User: My target is a bacterial FCP1 homology domain-containing protein, and my starting design is a 66-residue minibinder. How does it sit on the target?

Target: MTELVLSCLPKTWLIDIDGVILKHNGHQQNDEVLLPGVEEFWQQISKQDFVILLTARTEDLRDTTLFLLDQHNLRYNIAIFGVPTGERICINDKKPSGLLTSYAINLLRDGGLNSLRIINNPNM

Starting design: RRRLSEEELRELFRMYRDAERNGASDAEEREFLRLARRLARRLGRPSRPFRRFVRRARRFFRRRRR

Folding the sequences together gives this model.
Amino acid sequence: MTELVLSCLPKTWLIDIDGVILKHNGHQQNDEVLLPGVEEFWQQISKQDFVILLTARTEDLRDTTLFLLDQHNLRYNIAIFGVPTGERICINDKKPSGLLTSYAINLLRDGGLNSLRIINNPNM
Amino acid sequence: RRRLSEEELRELFRMYRDAERNGASDAEEREFLRLARRLARRLGRPSRPFRRFVRRARRFFRRRRR
């Protein structure tokens, strides 16, 4: 169990599709479904939050992929297809208080999102 | 609110994937479109992603025609 303690401010989420939301290389199988805990995790995302999806899937897979997400009510603001397969790197400044403004979470591939819990601390 | 059941999704994707792998006949294309139209009617107001998927699939079936 990984607990992520965050402020109550509106957030920007960067979420990989393959291996996180959908099984890695699952588009090559006949039965592509959401990984465990994804719908529950999305319930923790505020409507005020901005959601960016990333995937190495090519554009020819865009419509099938996004249709699947739509059928499970996984809202997003932007979906970026065709990104390189290497690392995802986020570079932010700290707040003057020392509080972090960026987090990097590395999940077990295809393990889903049940291992990740969000805790919103109103005093941050 | 209104969404396809897991079974309905699997049926649509199975037909699409079969066409991708093996090509499709005119009859198979008509069967897919018939199913898509029936599901759209059940949904009432199909979402933009649903409509884009169907439009993409139609072009895909034309391209994969045997």
């Amino acid at each position: 169990m990984t607990e992520l303690v965050l402020s109550c401010l509106p957030k920007t989420w960067l979420i990989d599709i393959d291996g996180v939301i959908l099984k890695h290389n699952g588009h090559q199988q006949n039965d592509e479904v959401l990984l465990p805990g994804v719908e529950e995790f999305w319930q923790q995302i505020s409507k005020q939050d901005f959601v960016i999806l990333l995937t190495a899937r090519t554009e020819d897979l865009r419509d099938t992929t996004l249709f699947l997400l739509d059928q499970h009510n996984l809202r997003y603001n932007i979906a970026i297809f065709g990104v390189p397969t290497g690392e995802r790197i986020c570079i932010n400044d700290k707040k003057p208080s020392g509080l972090l403004t960026s987090y990097a979470i590395n999940l077990l591939r295809d393990g889903g999102l049940n291992s990740l819990r969000i805790i919103n601390n109103p005093n941050m | 609110r209104r969404r396809l059941s897991e079974e309905e999704l699997r049926e649509l994707f199975r037909m699409y994937r079969d066409a991708e792998r093996n090509g499709a006949s005119d009859a198979e294309e008509r069967e897919f479109l018939r199913l898509a139209r029936r599901l759209a009617r059940r949904l009432g107001r199909p979402s933009r992603p649903f409509r884009r998927f169907v439009r993409r699939a139609r072009r895909f079936f034309r391209r994969r025609r045997r």

Reply: The design has three helices, but the predictions give it no definite position on the target. All structures and binding changes here are computed, and none is confirmed by measurement.

User: Is complex formation favoured or disfavoured by F13->L?

Reply: Neither; predicted formation is about the same. Position 13 is in the binder's first helix, and neither version settles on the target, so there are no contacts to compare. The starting design remains the current lead.

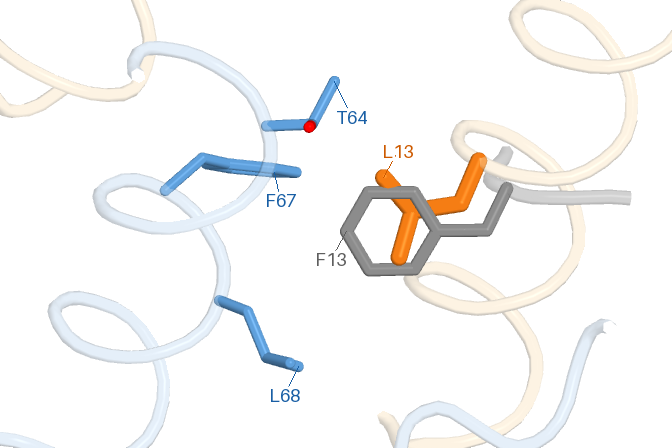
F13->L is shown with target T64, F67 and L68, with the old side chain gray, the new one orange and target residues blue. The close-ups each come from a single predicted structure, whose polar contacts are dashed; some don't hold up in repeat predictions, and the text doesn't count them.

User: State whether R56->S is favourable or unfavourable for binding.

Reply: Strongly favourable, as predicted. The binder now takes a definite position, with S56 in its third helix resting against target D63. Arginine might seem the natural partner for aspartate, but the result suggests that a small side chain matters more here than opposite charge. This becomes the current lead.

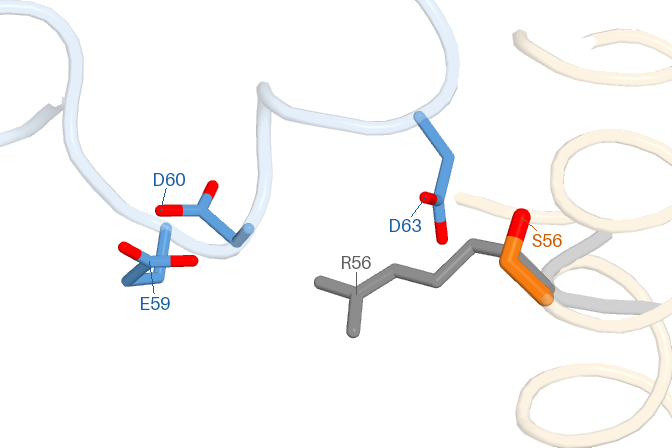
R56->S is shown with target E59, D60 and D63.

User: Would ordering F53->H give me a better binder than I have now?

Reply: No, it is predicted to be a far worse binder. F53, in the third helix, lies against target T64 and F67, and with histidine the design loses its settled position. The smaller, more polar ring probably suits this greasy patch poorly. F53 stays.

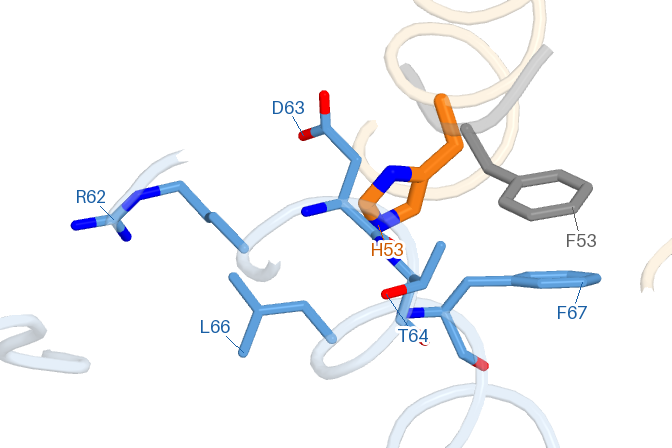
F53->H is overlaid on the earlier design's pose, with target R62, D63, T64, L66 and F67.

User: Classify the effect of Y16->N + F50->Y on binding as increased, decreased or unchanged.

Reply: Greatly decreased, in the prediction. Y16 in the first helix meets target T64, and F50 in the third meets target F67; the variant has no reliable placement. Both mutations make a packing residue more polar, but this trial cannot tell which does the harm. Neither is kept.

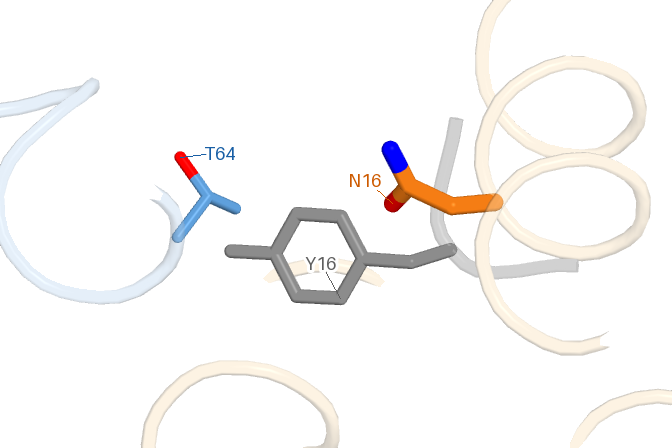
Y16->N is overlaid on the earlier design's pose, with target T64.

User: Is L9->Y likely to strengthen binding?

Reply: Yes, stronger binding is predicted. L9, in the first helix, touches target F67 and Q71. Tyrosine keeps both and reaches target L68, so its larger ring plausibly covers more of the hydrophobic surface. Elsewhere, binder L4 and R10 lose their packing with target Q71 and D31 respectively, and binder E20 is no longer near the like charge of target D60. This is now the current lead.

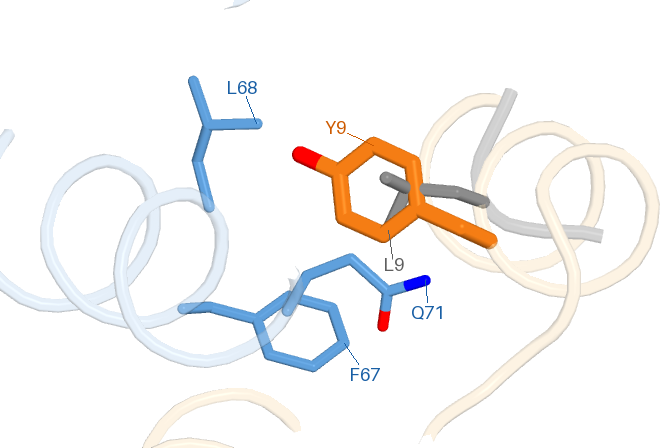
L9->Y is shown with target F67, L68 and Q71.

User: How does R3->K look for binding?

Reply: Unremarkable, with predicted binding about unchanged. R3, in the binder's opening loop, hydrogen-bonds to the backbone of target Q71, while lysine only grazes target Q71 and N73. That bond appears dispensable, though R3 is retained.

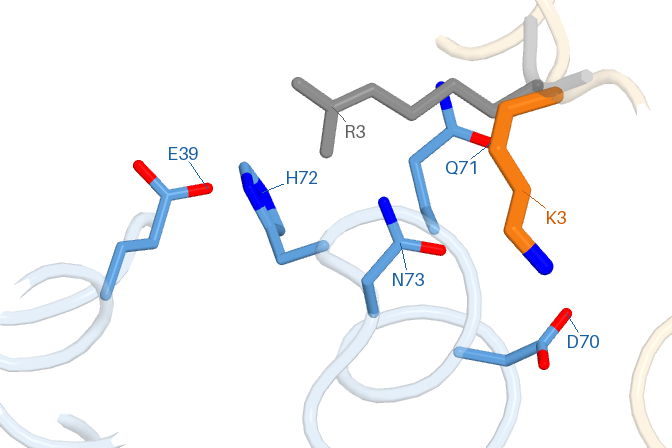
R3->K is shown with target E39, D70, Q71, H72 and N73.

User: Does S5->D favour or disfavour complex formation?

Reply: Formation is predicted to be strongly disfavoured. Either residue at this loop position only brushes target Q71, and binder R3 even gains packing against that glutamine. The mutation adds a negative charge, but the contacts do not explain so large a loss. S5 stays.

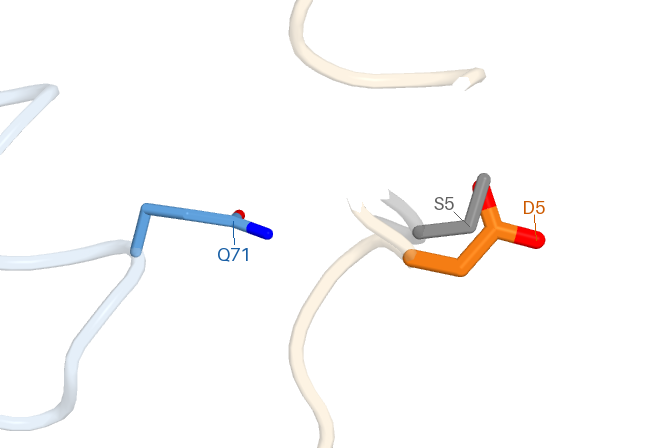
S5->D is shown with target Q71.

User: Is E20->R favourable or unfavourable for binding?

Reply: Unfavourable, by the prediction. Neither residue at this first-helix position keeps a lasting contact with the target. Binder S56 gains a hydrogen bond to target D63, which hardly accounts for a decline, so the cost of this charge reversal is unexplained. E20 stays.

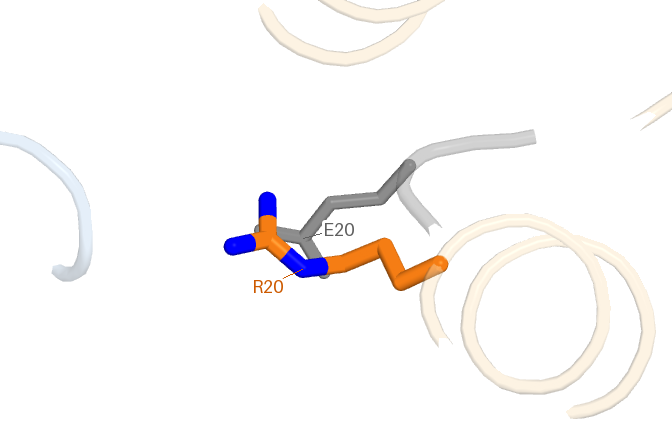
E20->R is shown with no target residue close enough to draw.

User: Would S47->K + F53->L give me a better binder?

Reply: No, a worse binder is expected. In the loop before the third helix, S47's hydrogen bond to target D70 becomes a salt bridge from lysine. L53 keeps the phenylalanine's contacts with target T64 and F67 and adds D63. Binder R3 gains contacts with target Q71 and H72, and binder F13 with target E32. However, binder R21 loses its hydrogen bond to target N30, and S56 its packing against target D63.

Leucine may fill the aromatic ring's space poorly, but the two mutations cannot be judged separately here. Both are dropped.

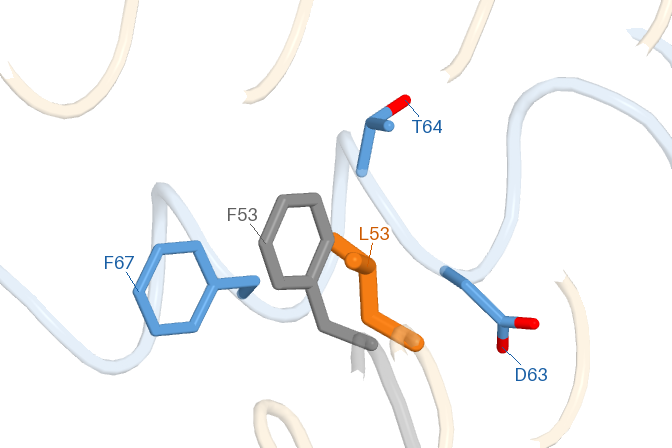
F53->L is shown with target D63, T64 and F67.

User: Is binding increased, decreased or unchanged by R10->K?

Reply: Essentially unchanged, as computed. R10 in the first helix forms a salt bridge with target D31, whereas lysine finds no regular partner. The bridge seems to contribute little, perhaps because water competes for both charges. The current lead keeps R10.

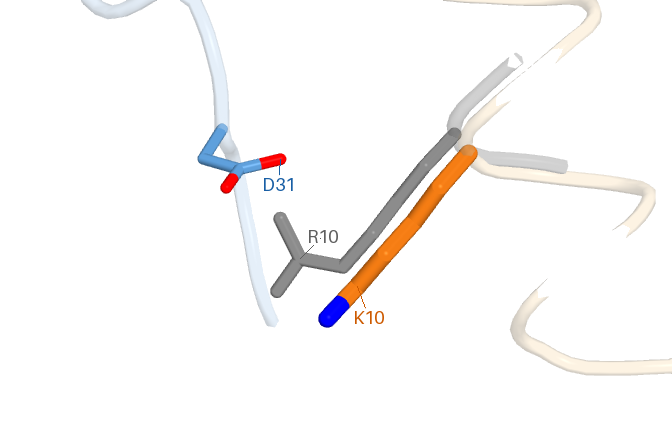
R10->K is shown with target D31.

User: Is F13->L likely to strengthen binding when made on the current lead?

Reply: Yes, the prediction now improves. F13 packs against target T64, while leucine only skims it, so added contact is not the explanation. Less bulk may let the first helix sit more comfortably. The same mutation is neutral in the starting design, possibly because that design has no settled interface to refine. L13 joins S56 and Y9 in the current lead.

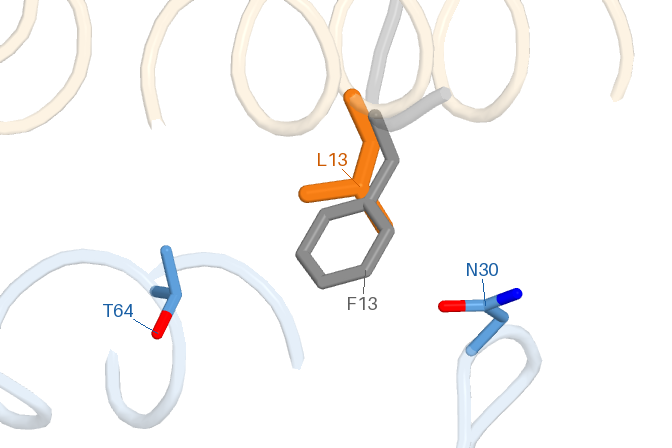
F13->L is shown with target N30 and T64.

User: How does E29->D look for binding?

Reply: Very poor; predicted binding deteriorates sharply. Neither residue at this second-helix position holds a target contact, yet the binder shifts on the target. Aspartate is shorter and a poorer helix former than glutamate, so an effect through the binder's own fold is plausible. E29 stays.

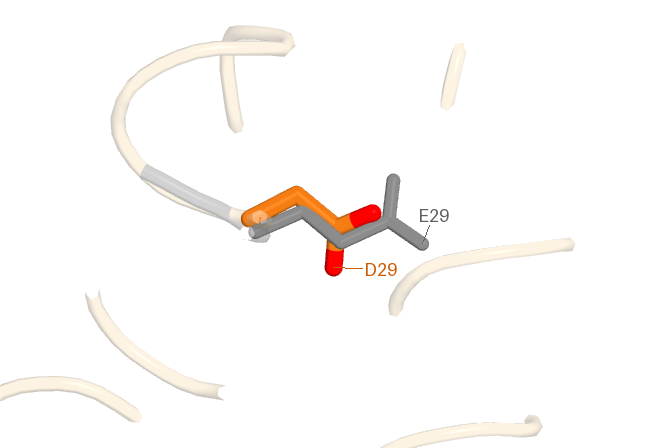
E29->D is shown with the old binder overlaid on the new pose and no target residue close enough to draw.

User: Is complex formation favoured or disfavoured by D26->R + F61->I?

Reply: Favoured, in the prediction. Position 26 in the second helix and position 61 in the third have no lasting target contact, before or after. Elsewhere, binder L12 and L13 gain packing against target F67, and S56 gains a hydrogen bond to target D63. This suggests an indirect adjustment of the helices, which cannot be credited to either mutation alone. Both enter the current lead.

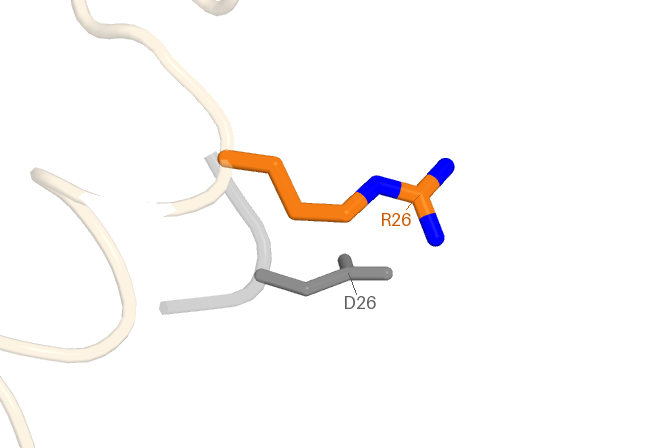
D26->R is shown with no target residue near enough to include.

User: State whether R34->Q is favourable or unfavourable.

Reply: Neither; it is predicted to be neutral. Neither side chain at this second-helix position engages the target consistently, which fits the small consequence of removing the charge. R34 is retained.

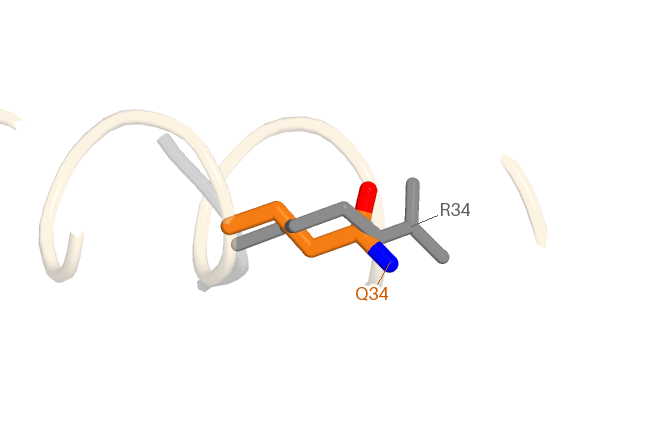
R34->Q is shown with no target residue close enough to draw.

User: Would ordering R17->S + E20->R give me a better binder?

Reply: No, the predicted binder is worse. In the first helix, R17 lightly touches target H27 and N30, and serine keeps only the touch on N30. R20 brushes target H27 and L61, where glutamate has no regular contact, and binder R3 gains packing against target Q71. These changes explain little. E20->R is unfavourable alone in an earlier trial and may contribute, but the effect of R17->S is not isolated. Neither is kept.

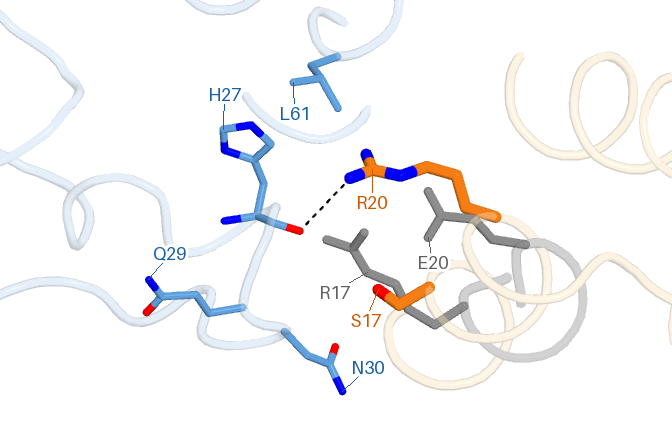
R17->S + E20->R is shown with target H27, Q29, N30 and L61.

User: Classify the effect of Y16->F on binding.

Reply: Predicted binding is about unchanged. Y16 rests against target T64, and phenylalanine touches it more lightly. The hydroxyl therefore seems unnecessary. The ring may matter more, although the trial that removes it also changes binder F50. Y16 stays.

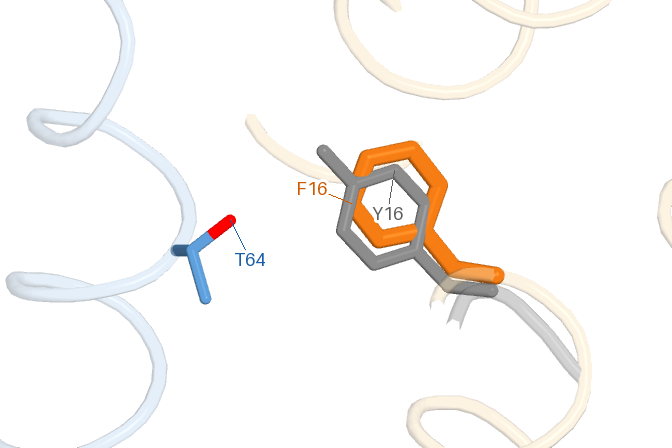
Y16->F is shown with target T64.

User: Is L33->V likely to strengthen binding?

Reply: No, it is expected to be neutral. Neither residue at this second-helix position makes a sustained target contact, and the binder appears to tolerate the smaller hydrophobic side chain. The current lead keeps L33.

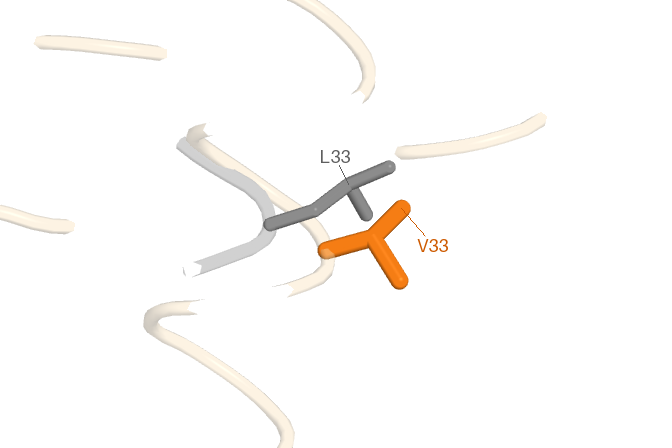
L33->V is shown with no target residue near enough to include.

User: How does D18->R + E20->R look for binding?

Reply: Poor; modelled binding deteriorates. Neither acidic residue in the first helix has a lasting target contact. R18 gains none, and R20 only grazes target D60 and L61, without a salt bridge. The contacts offer no clear cause. Every trial containing E20->R fares worse, though D18->R could also play a part here. Both are dropped.

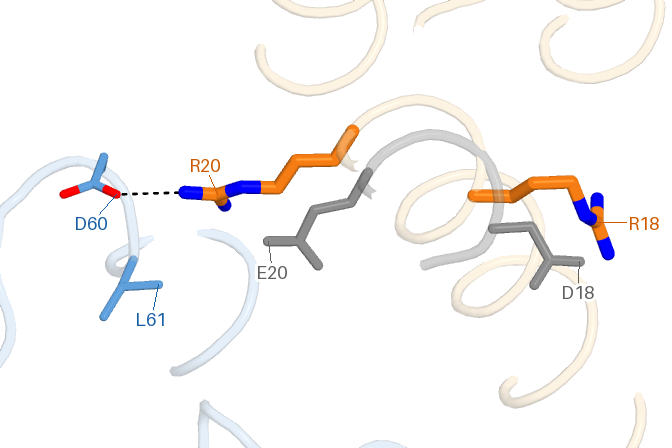
D18->R + E20->R is shown with target D60 and L61.

User: Is complex formation favoured or disfavoured by S56->N?

Reply: Strongly disfavoured, according to the prediction. Asparagine keeps serine's hydrogen bond and packing with target D63, and binder F53 gains contact with that aspartate, so no lost interaction explains it. Since arginine and asparagine both fare far worse than serine, a reasonable inference is that the third helix needs a small residue here to sit well. S56 stays.

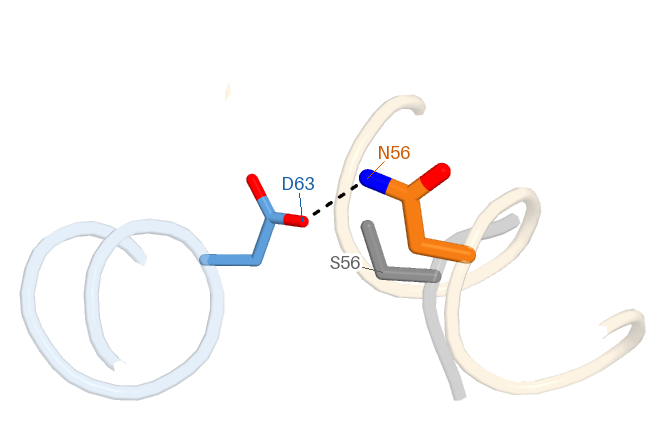
S56->N is shown with target D63.

User: Which design is best overall?

Reply: The one carrying L9->Y + F13->L + D26->R + R56->S + F61->I. It is predicted to bind far better than the start, with a confidently modelled interface.

Final design: RRRLSEEEYRELLRMYRDAERNGASRAEEREFLRLARRLARRLGRPSRPFRRFVRSARRFIRRRRR

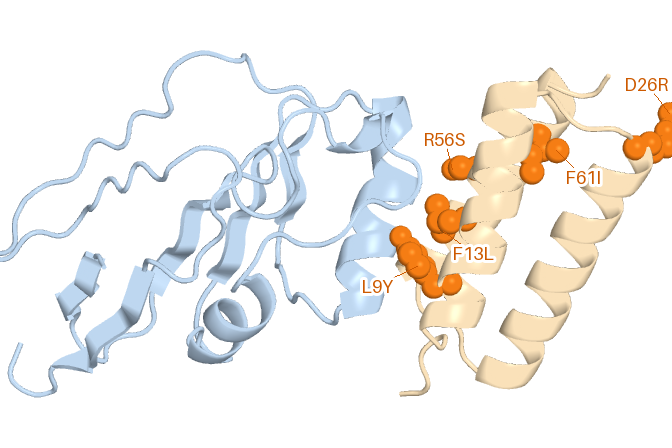
The whole final complex is shown with the target pale blue, the binder pale orange and side chains that differ from the start as orange spheres.

User: What does this target want from a binder?

Reply: The predictions favour hydrophobic cover over the target helix carrying T64, F67 and L68. Binder L4, Y9, L12, L13, F50 and F53 gather around target F67, while Y16 and F53 cover target T64. On the binder, tyrosine is preferred to leucine at 9, phenylalanine to histidine at 53, and leucine to phenylalanine at 13 once the interface is established. Either tyrosine or phenylalanine serves at 16.

Polar contacts border that patch. Target D63 takes a hydrogen bond from the small S56 and a salt bridge from binder R52. Target D70 meets binder R1 through a salt bridge, S47 through a hydrogen bond and P49 through packing. Binder R3 hydrogen-bonds to target Q71 and N73, and binder R21 to target N30. Several of these binder positions are never varied, and lysine is tolerated at 3.

The predictions disfavour the larger arginine or asparagine at binder position 56, more polar residues at 16 and 50 together, and arginine at 20. They also disfavour aspartate at 5 or 29 and favour R26 with I61 as a pair, so positions with little or no target contact deserve care too.